The binder covers a largely helical face of the lysozyme inhibitor LprI-like N-terminal domain-containing protein from Acinetobacter. On this surface, hydrophobic patches sit among acidic side chains and asparagines, bordered by short loops.

Target sequence: MIAINKKMKIFISTIFISSCVFADKEILTCKPDSTVFNDILNCYLIDYKKNDKELNSVYQNKLSKLSKEAKGKLKVSQRNWIKKKEALCVANEDEYGRESHFEAIACQNEMTKERISFLRKY

The starting design is a 92-residue minibinder that meets this face with five strands and two loops.

Starting sequence: MEAQAWFRFRGRRYLVLLAYDPERGKVRVVILNLFRPPDFAEAAEALRERLSRRLGVEIELRESESSPASGSERVIFEAPAPLEAVQEAASA

A model of the two together, with the target as the first chain:
């Protein structure tokens, strides 16, 4: 029987390798015809959840097949891509209203799909 | 069974997803870092403190994680309170 302590809690967290932003227990319901902002936002978040899950799967699969040196290079490439995505895909609610969040998530979705294609060929 | 809130912290809004977990009898509270707020860790702690204060209960940290693939960050709390009460307490 394994003794439970702080190291045990940290170990359990690392075992899951859970990189998905949305846990499987979160339920998102898309209501595209709604006038409620969050109902429409859910439509974009569903796409985001799908793309993020696939990106994590492809990325981890590629890492698992690389040498130690090649893993390091891919990790640097991925961090640089993340910085670019975060710089380009921003919401500007002050200038463009709350709907700028839809455009920002769509921007992230497009970049993520492109990155998935890149990683599959890597 | 599901709900959302927008939590304000230092002039920024953070999306908060809420889901009742029947196996644990508690509400999962997920705060997401979708829009590059510089103080996400501080915003997550402020959310935990607000929920604890407004609901009068301890709010347990379940998970704090950053994705190396996407840069996405999330913090997950559990709240022993009804879903609607958690939603109201989290809303700005």

All structures and outcomes here are computed, so better and worse describe predictions rather than measured affinities. Each trial alters the best design so far, and only improvements are carried forward.

## Trial 1: E65L and G71I

With E65L and G71I, the design is predicted to bind far worse. Binder E65, on strand 4, only grazes target S18 and S19, while binder G71, on strand 5, brushes target I82 and E86. The variant cannot be placed reliably on the target. Isoleucine may need room that glycine does not, but the two changes cannot be judged separately.

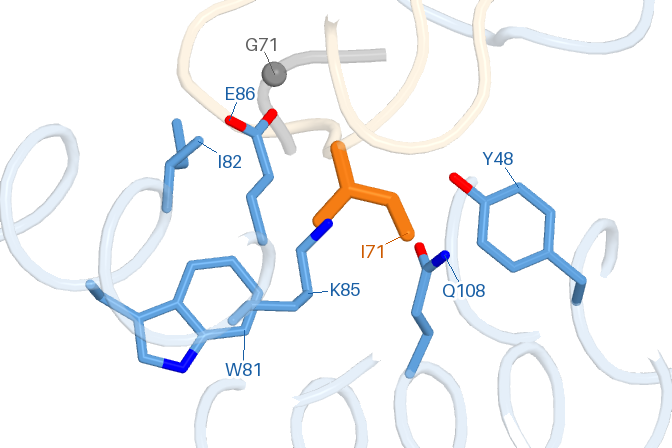
G71I overlaid on the earlier pose, with the old residue gray, the new one orange and target residues, including W81, I82 and E86, blue. Dashes in these pictures mark polar contacts in a single prediction; the text goes by what most predictions agree on, which may be fewer bonds.

## Trial 2: E2I and R74Y

Pairing E2I with R74Y makes predicted binding far worse. Binder E2, on strand 1, rests against target I27 and hydrogen-bonds to T29. Binder R74, on strand 5, lies against target V21 and bonds to the backbone of C20. Both changes remove a charged, flexible side chain, and either could be why no dependable pose emerges.

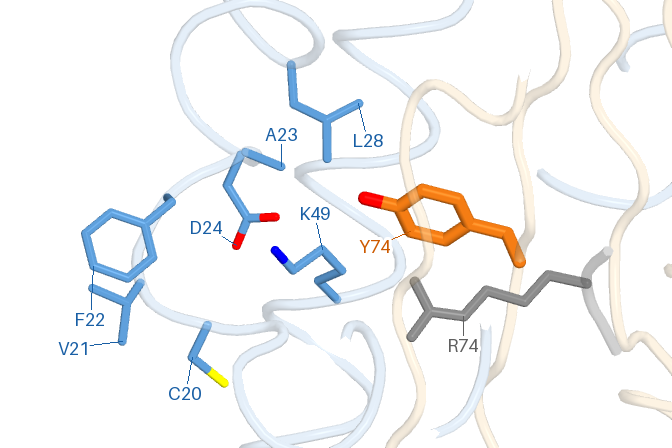
R74Y beside target C20, V21 and D24.

## Trial 3: E2F and F35V

The E2F and F35V variant is predicted to bind much worse, and its placement is uncertain. Binder F35 extends from a loop onto target H101, A104 and I105, a patch that valine may be too short to cover. Phenylalanine at binder position 2 also lacks a side-chain group to hydrogen-bond with target T29, so the blame could lie at either site.

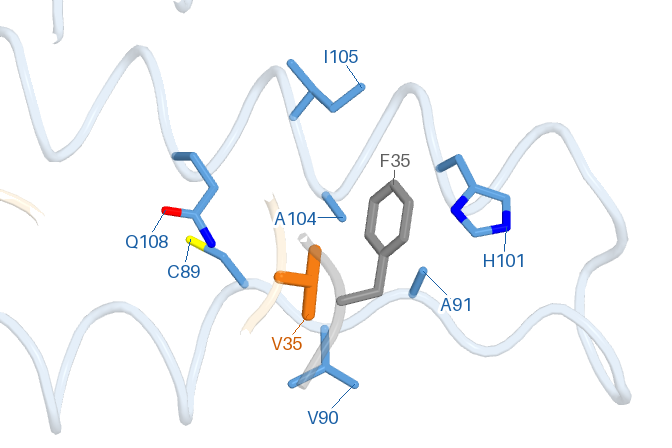
F35V with target H101, A104 and I105.

## Trial 4: E2K

E2K leaves predicted binding about the same, so the starting design stays. Where the binder's glutamate touches target I27 and bonds to T29, lysine bonds to the backbone of target I27. One polar contact appears to stand in for another, suggesting that the sign of the charge matters little here.

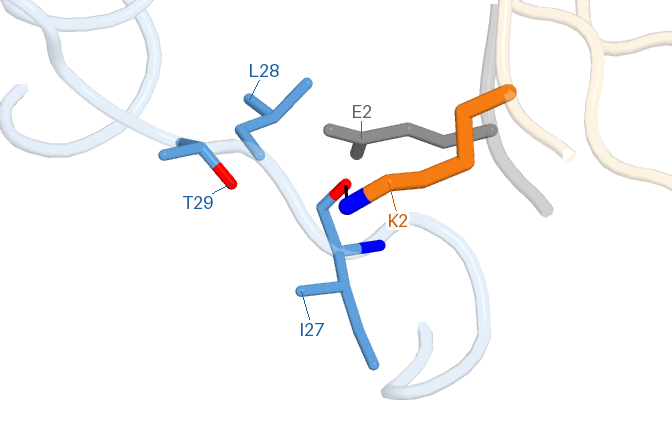
E2K next to target I27, L28 and T29.

## Trial 5: D21E

With D21E, the design is predicted to bind about as well as before, and the change is not kept. Both acids form a salt bridge from strand 2 to target K25, so the extra length seems easy to accommodate. Elsewhere, binder L15 loses target L41, while binder L61 picks up target F11.

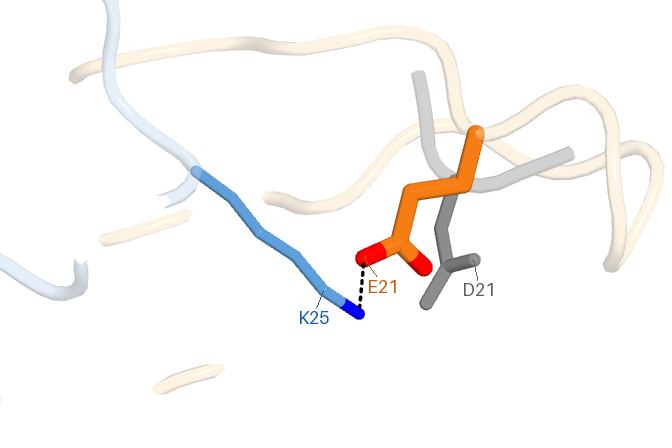
D21E and target K25.

## Trial 6: D21P

D21P is predicted to bind worse. Proline cannot form the aspartate's salt bridge with target K25, and the binder's position becomes unclear. Proline also restricts the backbone and lacks an amide hydrogen, so a disturbed strand could contribute alongside the missing charge.

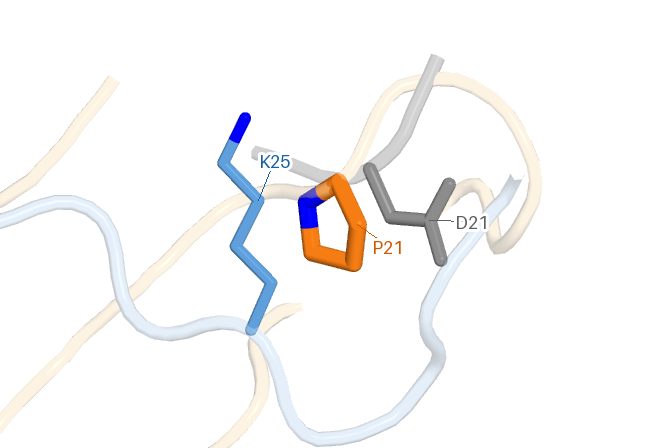
D21P and target K25.

## Trial 7: S67R and S70R

Together, S67R and S70R give far worse predicted binding. Binder S67, on strand 4, hydrogen-bonds to target N56. In the following loop, binder S70 bonds to target D52 and, through its own backbone, to target K85. Arginine might seem a good partner for aspartate, yet no trustworthy complex results. One or both replacements may be too long for this close approach.

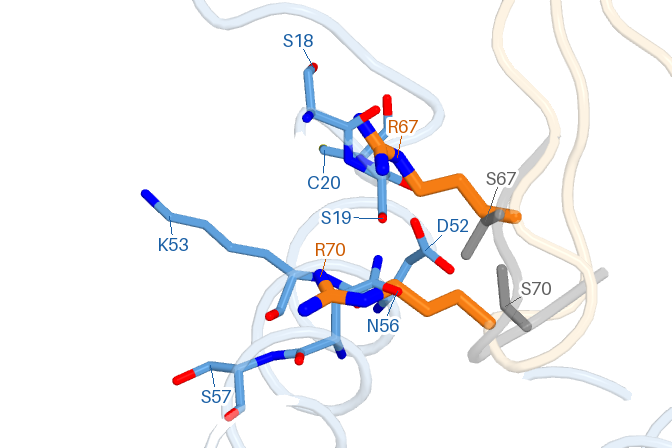
S67R and S70R overlaid on the earlier pose, near target S19, D52 and N56.

## Trial 8: R28Y and A69W

The design with R28Y and A69W is predicted to bind far worse and has no well-defined pose. Binder R28, on strand 3, makes a salt bridge to target E26 that tyrosine cannot. Binder A69 nestles against target L55, N56 and Y59, with its backbone bonded to target Q78. Tryptophan could crowd that site, though this pair does not isolate its effect.

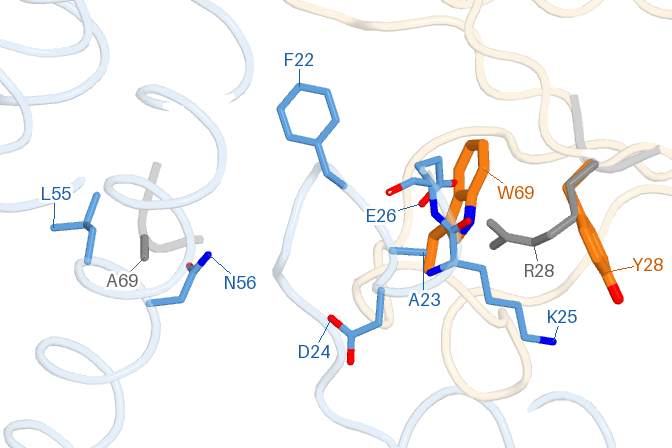
R28Y and A69W overlaid on the earlier pose, with target K25, E26, L55 and N56.

## Trial 9: E2M

E2M on its own is predicted to bind much worse. The binder gives up the glutamate that bonds to target T29, and the resulting pose is too uncertain to read. Since lysine is tolerated, while the variants containing isoleucine or phenylalanine also fare poorly, this position probably prefers a polar side chain.

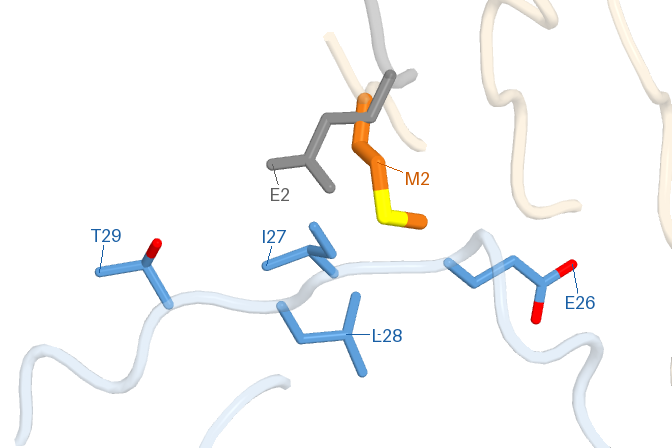
E2M alongside target I27, L28 and T29.

## Trial 10: R36N

R36N is predicted to bind better and becomes part of the best design so far. Both arginine and asparagine lie against target E86 from this loop, so the direct contact does not explain the gain. The pose shifts, however, and neighbouring binder F35 now also reaches target A91. The shorter side chain may let the loop settle more snugly.

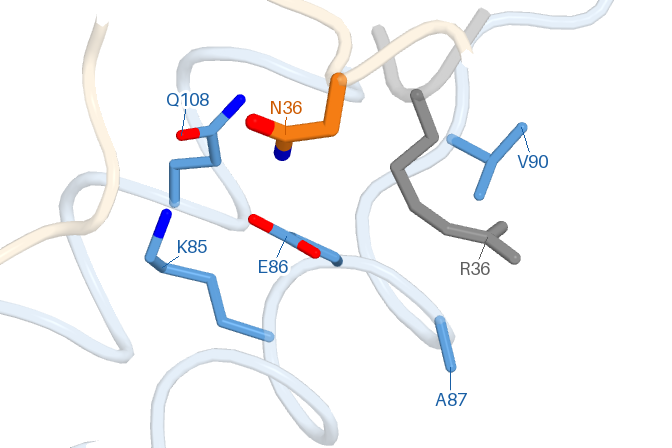
R36N near target K85, E86 and V90.

## Trial 11: G25K

Adding G25K makes no real difference to predicted binding, and glycine stays. Neither residue at this strand 3 position holds a consistent contact with the target, which probably explains why the added bulk and charge matter so little.

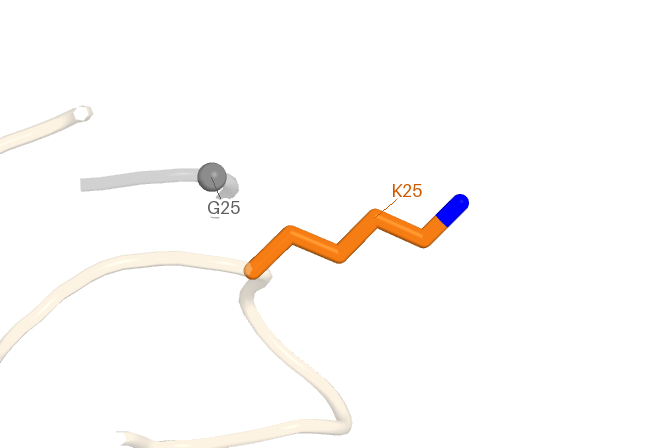
G25K, with no target residue close enough to draw.

## Trial 12: Q4H and S67N

With Q4H and S67N, the design is predicted to bind better, and both changes are carried forward. On strand 1, histidine keeps glutamine's packing against target N38 and its hydrogen bond to target N42, though not the bond to N38. Binder S67 by now only skims the target, whereas asparagine bonds to both the side chain and backbone of target D52 and leans on N56.

As the pose adjusts, binder S72 also bonds to target D52, and binder R74 pairs with target D24, while binder L32 leaves target F22. The network around target D52 is a plausible source of the gain, but neither change is tested alone.

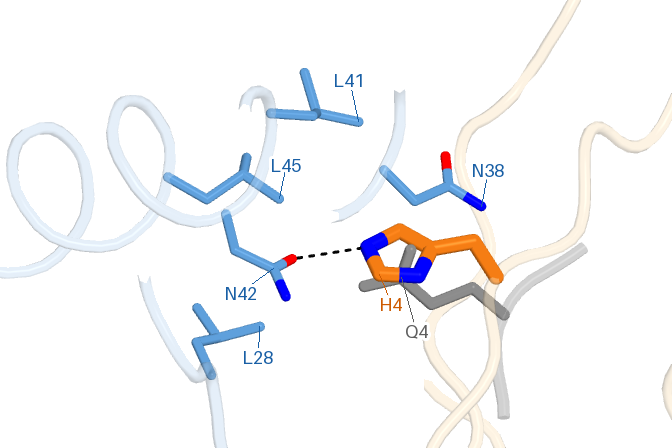
Q4H with target N38, L41 and N42.

## Trial 13: E65V and S70L

E65V plus S70L is predicted to bind far worse, with no reliable arrangement of the complex. Binder E65 has no lasting target contact, but binder S70 bonds to target D52 and K85. Leucine would put a larger, nonpolar group beside the aspartate in place of a hydroxyl. That is a likely cost, although the valine may contribute.

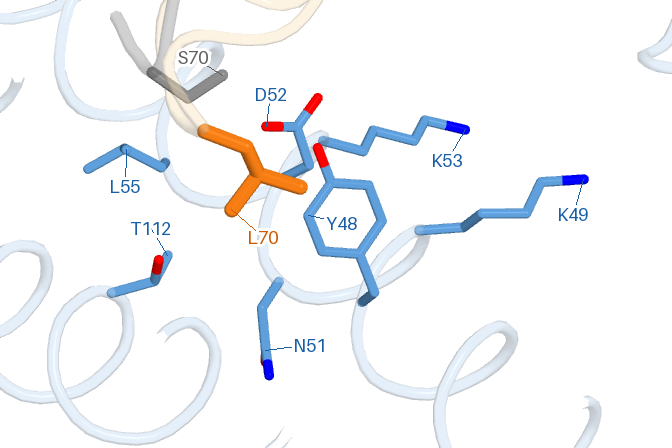
S70L overlaid on the earlier pose, near target Y48, D52 and L55.

## Trial 14: F35Y

F35Y yields a design predicted to bind better, and it is kept. Tyrosine preserves the ring's contacts with target A91, H101, A104 and I105, reaches target V90 and adds a hydrogen bond to H101. Its hydroxyl seems well suited to a hydrophobic patch with a polar histidine in it.

The binder also moves. Its E2 regains a bond to target T29 and its L17 meets target L28, while the salt bridge between binder D21 and target K25 disappears.

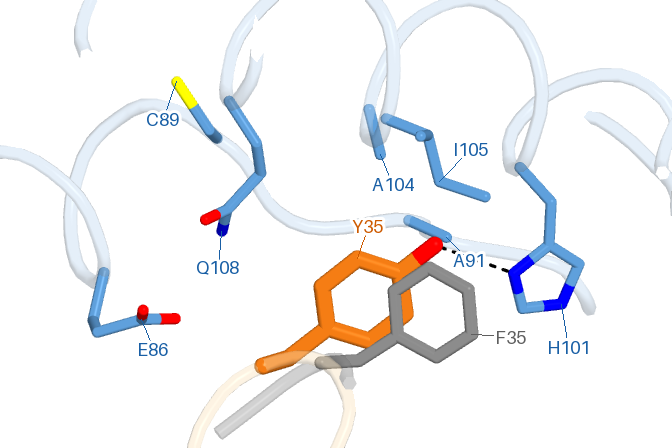
F35Y among target A91, H101, A104 and I105.

## Trial 15: A69E

Predicted binding is far worse with A69E, and the binder can no longer be positioned with any certainty. Alanine's methyl group fits against target L55, N56 and Y59. Glutamate brings extra length and a charge to this partly hydrophobic spot, and either could be costly.

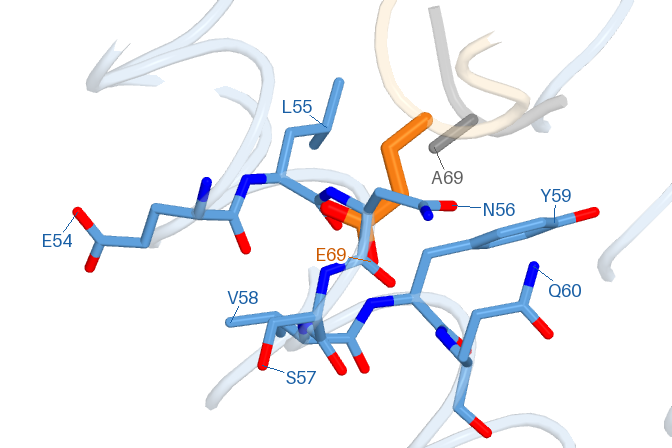
A69E overlaid on the earlier pose, beside target L55, N56 and Y59.

## Trial 16: A69I

A69I is predicted to bind much worse. Isoleucine retains alanine's contacts, including the backbone bond to target Q78, and even reaches target Q60. But the pose shifts, separating binder E2, L17 and Y35 from target T29, L28 and V90, respectively. Taken with the glutamate and tryptophan variants, this suggests a size limit: extra bulk here may lever distant contacts apart.

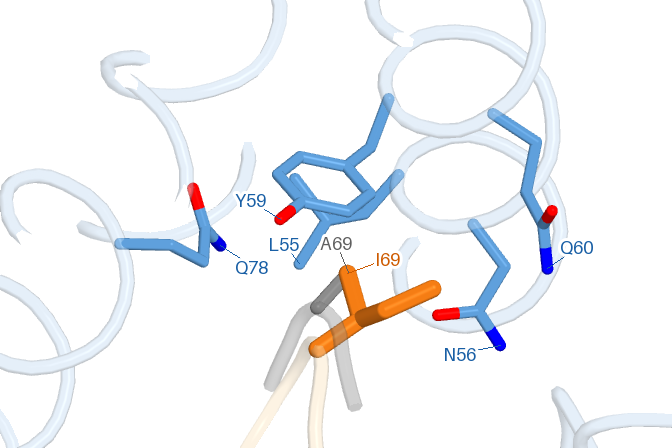
A69I with target L55, N56, Y59, Q60 and Q78.

## Trial 17: W6I and L17Y

Combining W6I and L17Y gives a design predicted to bind far worse. On strand 1, binder W6 rests against target H101, which isoleucine hardly reaches. On strand 2, tyrosine keeps leucine's contact with target L28 and adds a bond to the target's I27 backbone. The binder shifts, and its H4 loses the bond to target N42. Lost aromatic packing or the tyrosine's bulk could each be responsible.

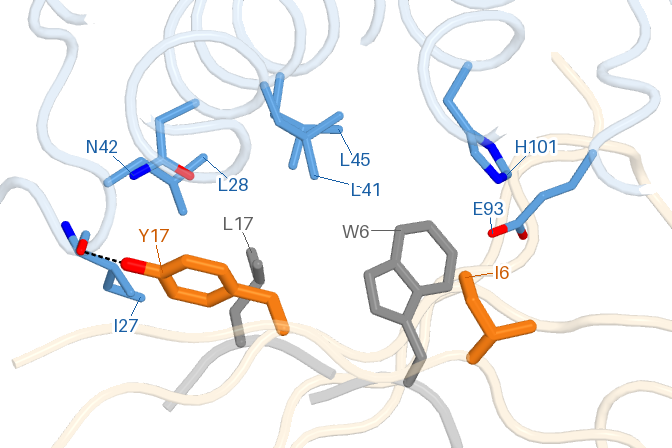
W6I and L17Y with target I27, L28, E93 and H101.

## Trial 18: N67R

With N67R, predicted binding becomes far worse. Asparagine bonds to target D52 and touches N56, whereas arginine finds no stable partner. In the altered pose, binder E2 also loses target T29 and binder R13 no longer lies against target E93. A compact hydrogen-bonding group appears to suit this site better than a long, positive one.

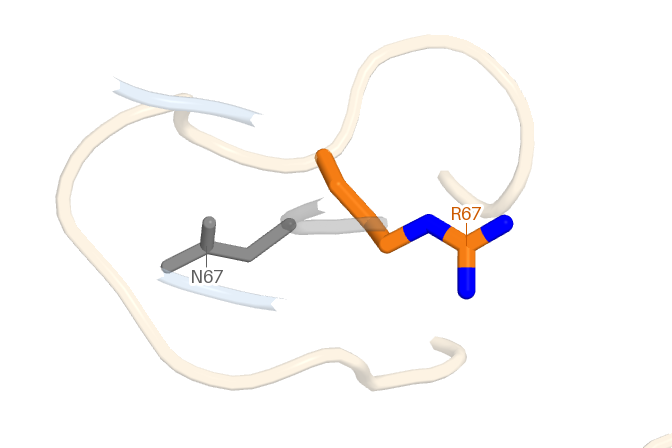
N67R with the old binder overlaid on the new pose and no target residue close enough to draw.

## Trial 19: L61Q

The L61Q variant is predicted to bind about equally well, so leucine stays. Neither side chain engages the target consistently from this part of strand 4. A shift in pose lets binder N36 hydrogen-bond to target E86, without a clear overall benefit.

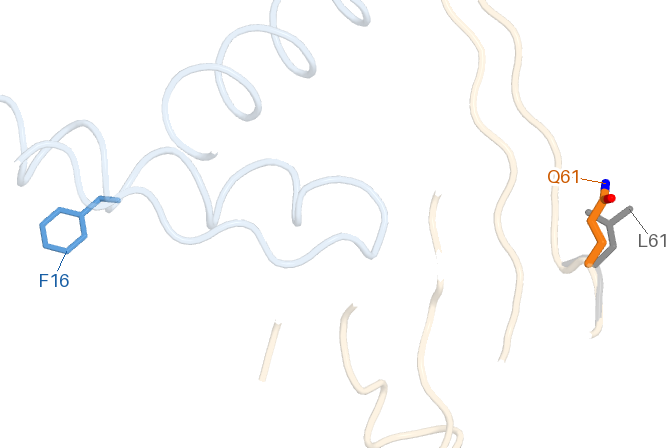
L61Q and target F16.

## What this target wants

The best design overall carries Q4H, F35Y, R36N and S67N. It is predicted to bind far better than the starting design, and its interface is modelled with confidence.

Final sequence: MEAHAWFRFRGRRYLVLLAYDPERGKVRVVILNLYNPPDFAEAAEALRERLSRRLGVEIELRESESNPASGSERVIFEAPAPLEAVQEAASA

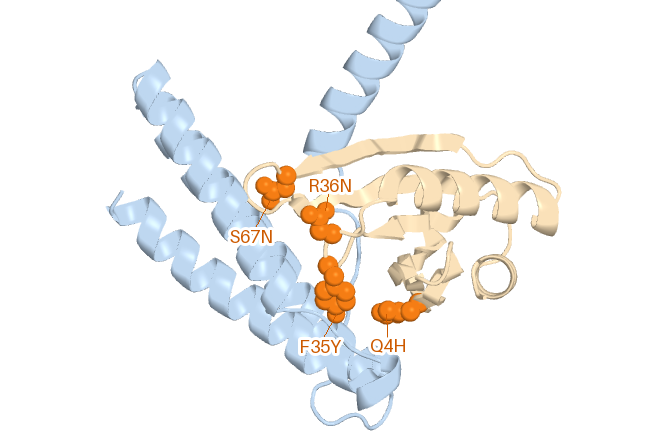
The final complex, with the target pale blue, the binder pale orange and the side chains changed by Q4H, F35Y, R36N and S67N as orange spheres.

The predictions favor compact residues where the binder meets the target helix carrying D52 and N56. Binder N67, S70 and S72 all hydrogen-bond to target D52, while binder A69 fits against target L55 and Y59. In the other contacting loop, they favor tyrosine at binder position 35, covering the patch around target A104 and I105 and bonding to H101, with asparagine beside it at binder position 36.

Across the sheet, binder position 2 appears to need a polar side chain, with either charge tolerated, and binder H4 supplies a hydrogen bond to target N42. Binder W6, L15 and L17 provide packing, and binder R13 pairs with target E93 and D94, though none of these four is tested alone.

The predictions argue against enlarging binder A69, or placing arginine at binder position 67, proline at 21 or a hydrophobic residue at 2. Bulky replacements for binder S70 and G71, and smaller ones for W6 and the ring at 35, also look risky, although that evidence comes only from paired changes.